Biochemist: A tryptophan sits in a loop of this site, near a cluster of histidines and arginines. The target is a bacterial phosphohistidine phosphatase: MKRISLLRHAKSSWDHPGLADFDRPLNQRGRRDAPEMGRRFKARGQIPDLIITSPALRAITTARMAARQMGFPEGNIIEEHALYHANASRILAIVQSLESYAEHVMLIGHNPGFNDLANRLSEARIDNLPTAAVFCVDFDVEDWSDIGTGQGRFVYFDCPKRPFQN

The binder is a nanobody, numbered sequentially along its chain, and it starts as: EVQLVESGGGLVQPGGSLTLSCAASGFTSPIYEMAWYRQAPGKKRELVAFIYSNGRAKYMDSVKGRFTISRDNAKNSVYLQMNSLRAEDTAVYYCAADAEDEDSESWGQGTLVTVSS

Predicted complex (target, then binder):
Amino acid sequence: MKRISLLRHAKSSWDHPGLADFDRPLNQRGRRDAPEMGRRFKARGQIPDLIITSPALRAITTARMAARQMGFPEGNIIEEHALYHANASRILAIVQSLESYAEHVMLIGHNPGFNDLANRLSEARIDNLPTAAVFCVDFDVEDWSDIGTGQGRFVYFDCPKRPFQN
Amino acid sequence: EVQLVESGGGLVQPGGSLTLSCAASGFTSPIYEMAWYRQAPGKKRELVAFIYSNGRAKYMDSVKGRFTISRDNAKNSVYLQMNSLRAEDTAVYYCAADAEDEDSESWGQGTLVTVSS
Repeated sequence: MKRISLLRHAKSSWDHPGLADFDRPLNQRGRRDAPEMGRRFKARGQIPDLIITSPALRAITTARMAARQMGFPEGNIIEEHALYHANASRILAIVQSLESYAEHVMLIGHNPGFNDLANRLSEARIDNLPTAAVFCVDFDVEDWSDIGTGQGRFVYFDCPKRPFQN
Repeated sequence: EVQLVESGGGLVQPGGSLTLSCAASGFTSPIYEMAWYRQAPGKKRELVAFIYSNGRAKYMDSVKGRFTISRDNAKNSVYLQMNSLRAEDTAVYYCAADAEDEDSESWGQGTLVTVSS
């Protein structure tokens, strides 16, 4: 069984005109939300074997903050340049290339590609994957290369605005 | 589905003017901020200007006094009036919008602005 968690980076700042998009930092809300989602992942027992993130500052910062709360070693986070503004097909190709030892991968990246992919993996549909939201799908396959559109089972969706009781 | 559609790009001579438009649709939350980015060949995509829902705007230094960002909240549209255009303003211009849980990751296809003699 393989599990994909799609985590959109937390909210970023537009307070720096002239700054490259790649270097745009999290804002105060994003710095609050990223660790909160990490705490929720730990409380749910949803700690991934593998974290792969876009190297854009807002994405890698989200990954590091969430990993810290989950007890996932920050040095084990993989940066993947191909995730930076990747479309759904590119993201799916990255997943399909993963080594079989990983059972649960968390990807951190950008819309619209992440939202689009979330809507292709199972029967579940979302209008929007908000910042710092997670969309989780399971696949009854042995190898990542066998992941295909429409074949997944939706597990859960969460975002900072949803109440968290567990 | 969230969509951002840019228009208004084209070929213009140095010193000329263009107005870019962008219409946002499919957002389920109020749009707090709207922005224009640009990406010149071989360069990183950079934030040109943004505007809050209350009309306050911020600009990158090189466009201050030449570009004006404005918005129509009823239409969820943002505009960029570009005056005194220079060759270095040549780029693909992208619209972005930031609702409560939507930010710069909602991009349009871009509209090309070419400033040349």

How do the two meet?

Structural biologist: All the structures and outcomes here are predictions, so real binding may differ. The binder's framework and CDR residues surround that tryptophan, target W14, while its acidic CDR3 lies among the target's basic side chains. Each trial alters the parent sequence, meaning the best design up to that point.

Biochemist: Binder D101, in CDR3, forms a salt bridge with target R29 and rests against K161. What does D101→T do?

Structural biologist: It is expected to hurt. The variant has no reliable placement on the target, so I can only infer that threonine misses the charge that suits those basic neighbours.

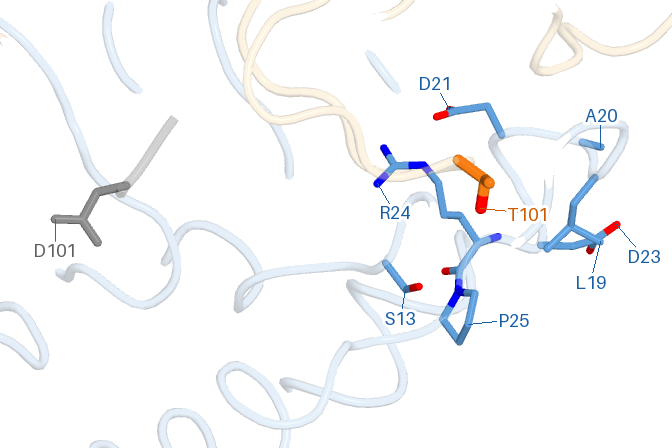
D101→T overlaid on the parent pose near target D21, D23 and R24, with the old side chain gray, the new one orange and target residues blue. Here and below, any dashes link polar atoms that lie close in one sampled model; the discussion ignores those that don't recur across predictions.

Biochemist: Next door, binder E102 only grazes target R8, K11 and N128. How does E102→L fare?

Structural biologist: It scores below the parent sequence, and its binding geometry is uncertain. Even with little direct contact, an acid may be useful in such positive surroundings.

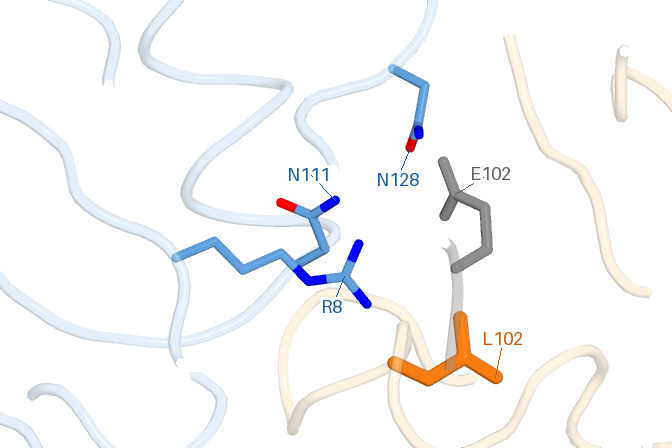
E102→L on the parent pose, with target R8, N111 and N128.

Biochemist: Binder E105 hydrogen-bonds to target H9 and H110 and pairs with R24 and R58. What about E105→P?

Structural biologist: That is predicted to be strongly deleterious, with no dependable pose. Proline cannot replace the carboxylate's interactions and also restricts the backbone; either could be responsible.

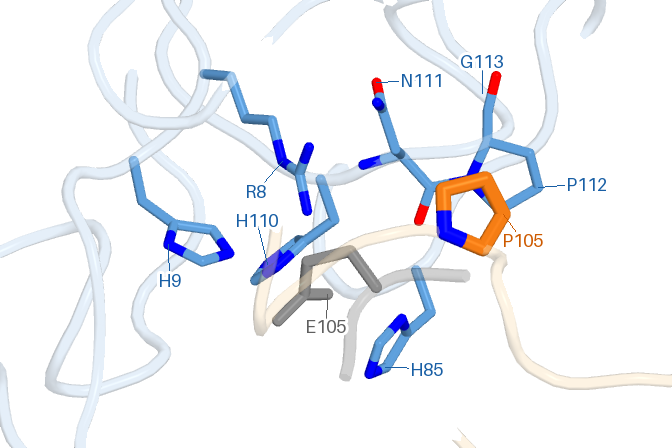
E105→P on the parent pose, among target H9, H85 and H110.

Biochemist: Binder D98 makes a salt bridge to target K11 and leans on W14. Does D98→E matter?

Structural biologist: It is predicted to be neutral, so the parent sequence stays. Glutamate keeps both interactions, suggesting that either acid fits, although binder E100 loses its bridge to target R29.

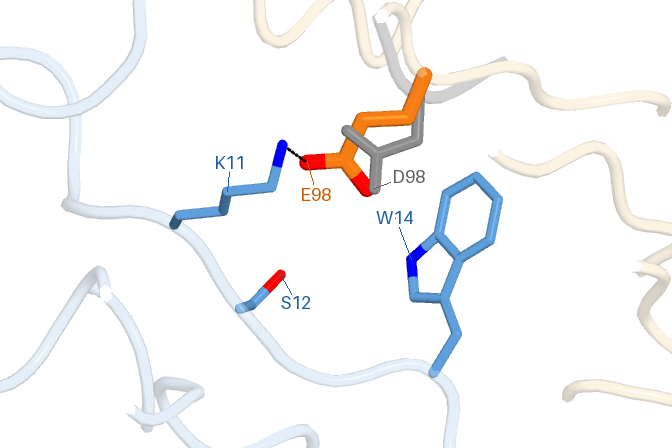
D98→E beside target K11, S12 and W14.

Biochemist: Binder A99 hydrogen-bonds to target K11 through its backbone. What happens with A99→V?

Structural biologist: The variant scores about level and is not kept. Valine makes no consistent contact, and binder E100 and D103 lose their bridges to target R29 and R8, respectively. The contacts don't explain why this costs so little.

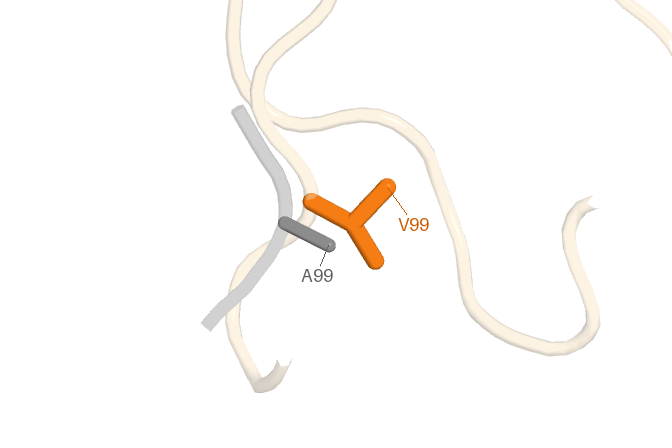
A99→V, with no target residue near enough to draw.

Biochemist: Back at binder D101, the partner of target R29 and K161, what does D101→G give?

Structural biologist: It is expected to reduce affinity, and the complex cannot be modelled with confidence. Glycine and threonine both remove the carboxylate, which points to charge as the shared loss.

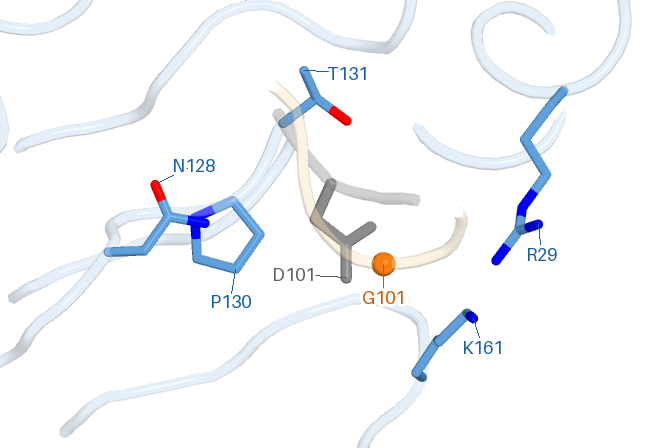
D101→G with target R29, N128 and K161.

Biochemist: Binder S104, also in CDR3, touches target W14 and hydrogen-bonds to R24. How about S104→Y?

Structural biologist: Little difference is predicted, and serine stays. Tyrosine lies against target N128 instead, while several interactions go, including the hydrogen bond from binder Y37 to target W14. The new packing may offset those losses.

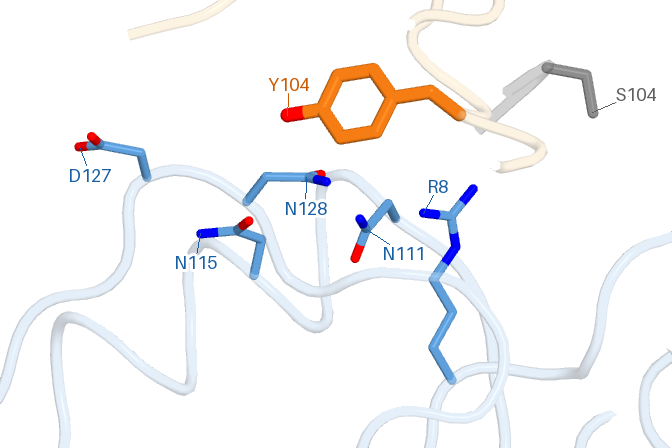
S104→Y near target R8, N111 and N128, with the old binder overlaid on the new pose.

Biochemist: In CDR2, binder K58 pairs with target D15. What is the forecast for K58→R?

Structural biologist: The change is expected to hurt. No trustworthy pose shows why, but since the charge is preserved, arginine's broader tip may fit less well.

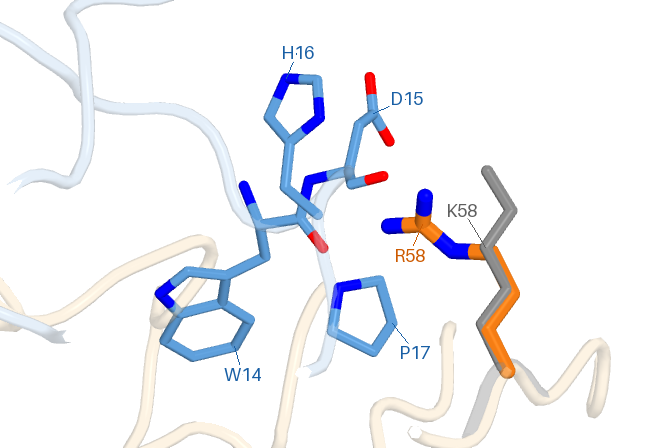
K58→R on the parent pose, beside target W14, D15 and P17.

Biochemist: The next trial returns to binder S104 and its contacts with target W14 and R24. What does S104→G do?

Structural biologist: It scores far above the parent sequence and takes its place. Glycine itself hardly reaches either residue, but binder D103 gains contact with target H9 and a salt bridge to K11, giving up R8. Binder E105 loses its bridge to target R24, along with an unfavorable approach to acidic D21. Since bulky tyrosine is tolerated, I suspect backbone freedom matters more than size, letting the neighbouring acids settle.

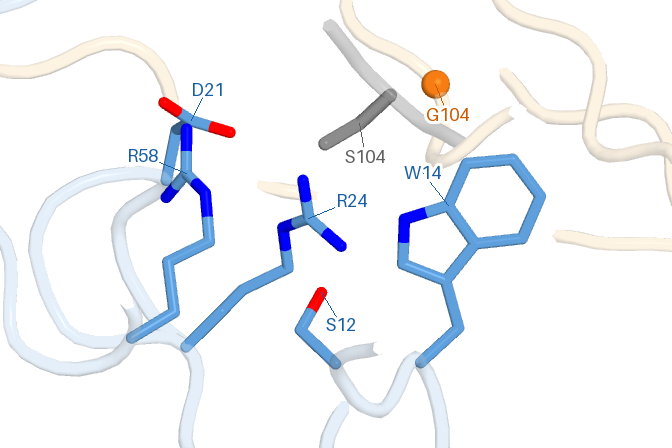
S104→G with target W14, D21 and R24.

Biochemist: With G104 carried forward, the backbone of binder E102 hydrogen-bonds to target K11. And E102→R?

Structural biologist: It is expected to reduce affinity sharply. Arginine lies against target N128, and the K11 bond is gone. A positive charge probably sits poorly near target R8 and K11.

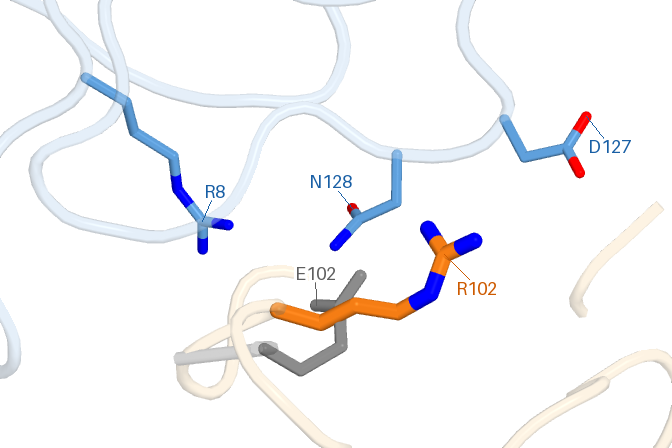
E102→R near target R8, D127 and N128.

Biochemist: Binder A35, in CDR1, sits against target W14. What comes of A35→W?

Structural biologist: That scores far below the parent sequence, with no convincing docked arrangement. Alanine probably leaves room for the target's indole ring, and a second tryptophan would fill that space.

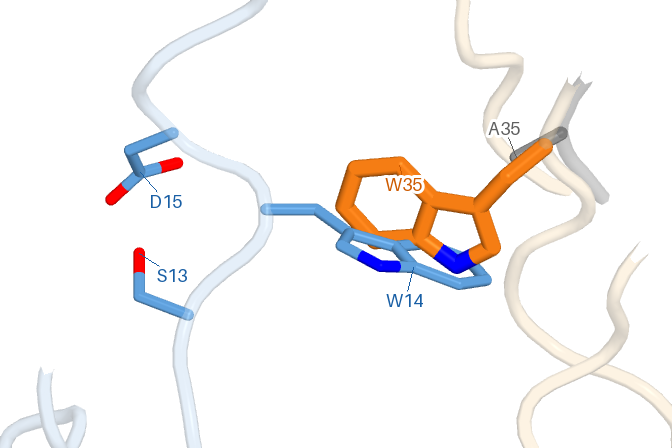
A35→W on the parent pose, with target S13, W14 and D15.

Biochemist: Binder D103 now bridges to target K11 and R24, hydrogen-bonds to S12, and touches H9 and T131. What about D103→N?

Structural biologist: It is predicted to be highly deleterious, and the pose becomes uncertain. Asparagine has nearly the same shape without the charge, so the salt bridges are the likely loss.

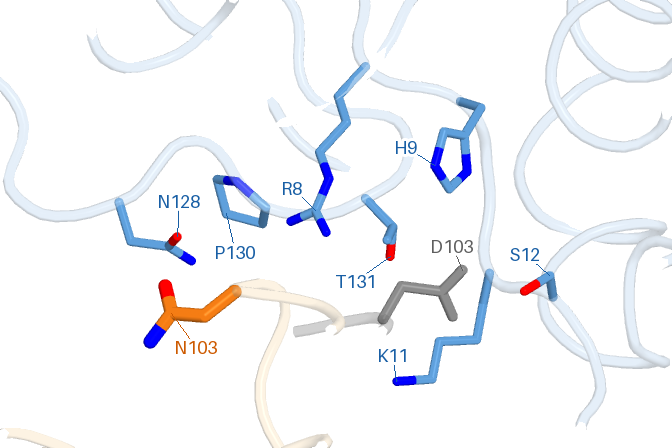
D103→N on the parent pose, among target H9, K11, S12 and T131.

Biochemist: Binder F50, in CDR2, lies against target W14 and P17. How does F50→W compare?

Structural biologist: It is expected to hurt a great deal. Its contacts can't be assigned reliably, but the larger ring may crowd that target loop.

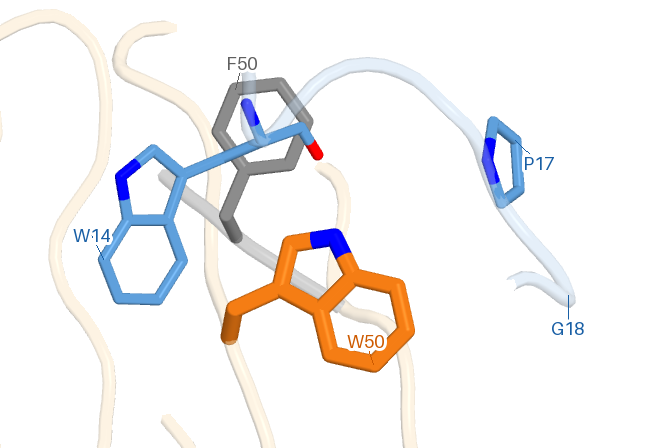
F50→W beside target W14, P17 and G18.

Biochemist: Nearby, binder Y52 only brushes target D15 in this parent sequence. What does Y52→F do?

Structural biologist: It scores far lower. Phenylalanine has no persistent contact, and binder D101 loses its bridge to target R29. Y52 hydrogen-bonds to D15 in the starting design, so the hydroxyl may matter, but the contacts don't explain so large an effect.

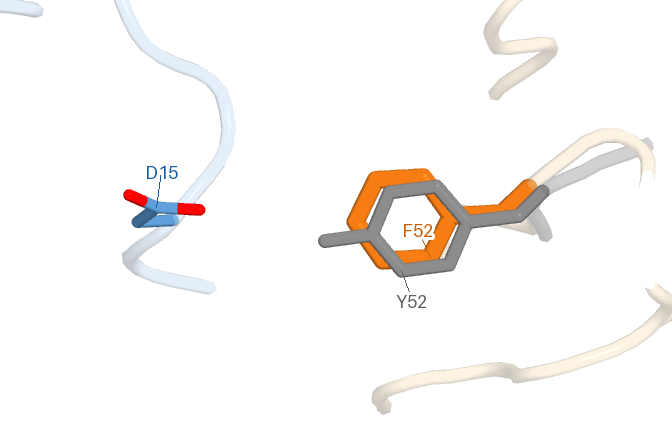
Y52→F with target D15.

Biochemist: Consider binder D103 again, held by target K11, S12 and R24. What follows from D103→G?

Structural biologist: A large drop in affinity is predicted. Glycine makes only a backbone hydrogen bond with target T131, and neighbouring CDR3 contacts rearrange. Binder E105 regains its bridge to target R24, apparently without compensating. As with asparagine, the missing carboxylate seems decisive.

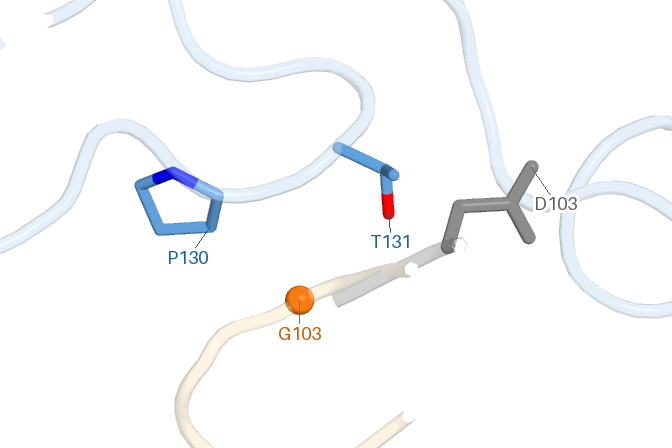
D103→G near target P130 and T131, with the old binder overlaid on the new pose.

Biochemist: And E102→Y, where the binder's backbone bonds to target K11?

Structural biologist: That is predicted to be strongly deleterious. Tyrosine keeps the bond and touches target N128, but binder D103 loses its backbone bond to target R24. Leucine, arginine and tyrosine all score below glutamate, suggesting that negative charge is what counts here.

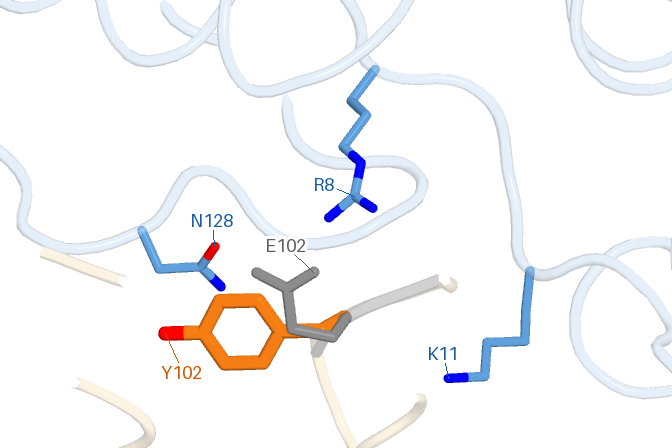
E102→Y with target R8, K11 and N128.

Biochemist: What about F50→S, replacing the binder ring that contacts target W14 and P17?

Structural biologist: It is expected to help, and the change is kept. Serine scarcely contacts W14, but binder K58 gains a hydrogen bond to that residue's backbone, while binder D101 loses its R29 bridge and its contact with target P130. Given the tryptophan result, less bulk may let the target loop settle closer to K58.

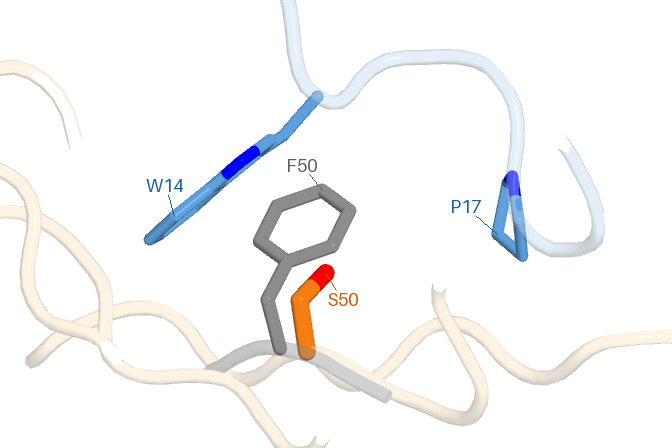
F50→S beside target W14 and P17.

Biochemist: Which design ranks highest overall?

Structural biologist: The one carrying S104→G and F50→S, which scores far above the start and has a confidently predicted interface: EVQLVESGGGLVQPGGSLTLSCAASGFTSPIYEMAWYRQAPGKKRELVASIYSNGRAKYMDSVKGRFTISRDNAKNSVYLQMNSLRAEDTAVYYCAADAEDEDGESWGQGTLVTVSS

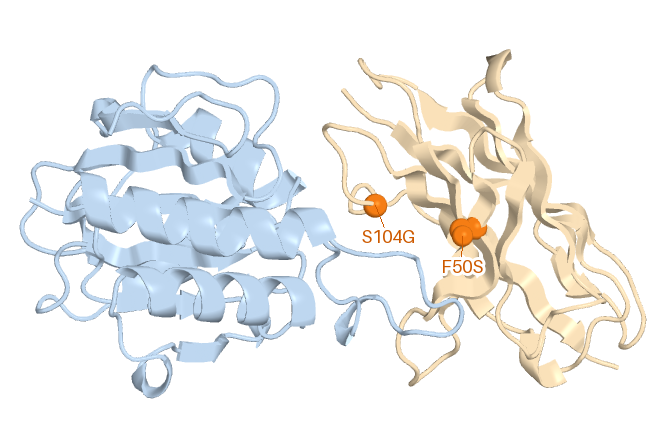
The final complex, with the target pale blue, the binder pale orange and the changed positions, S50 and G104, as orange spheres.

Biochemist: So what does this target want from a binder?

Structural biologist: The predictions favor two features. One is a roomy cradle for target W14, lined by binder E33, A35, Y37, L47, A96 and D98. Small side chains suit positions 35 and 50, tyrosine is preferred to phenylalanine at 52, and lysine at 58 pairs with target D15. The backbones of framework R45 and L47 also hydrogen-bond to this target loop, though no trial tests them.

The other is an acidic CDR3. Binder D103 engages target K11, S12 and R24, while binder E105 reaches target R8, R58, H9 and H110, with glycine preferred between the two acids. Either acid serves at 98, and binder E100 pairs with target R29 and K161. Acids are also favored at 101 and 102, although their final contacts run through the backbone.

The predictions argue against removing the charges at 101, 102, 103 or 105, putting tryptophan at 35 or 50, and assuming that a similar side chain will do at 52, 58 or 103.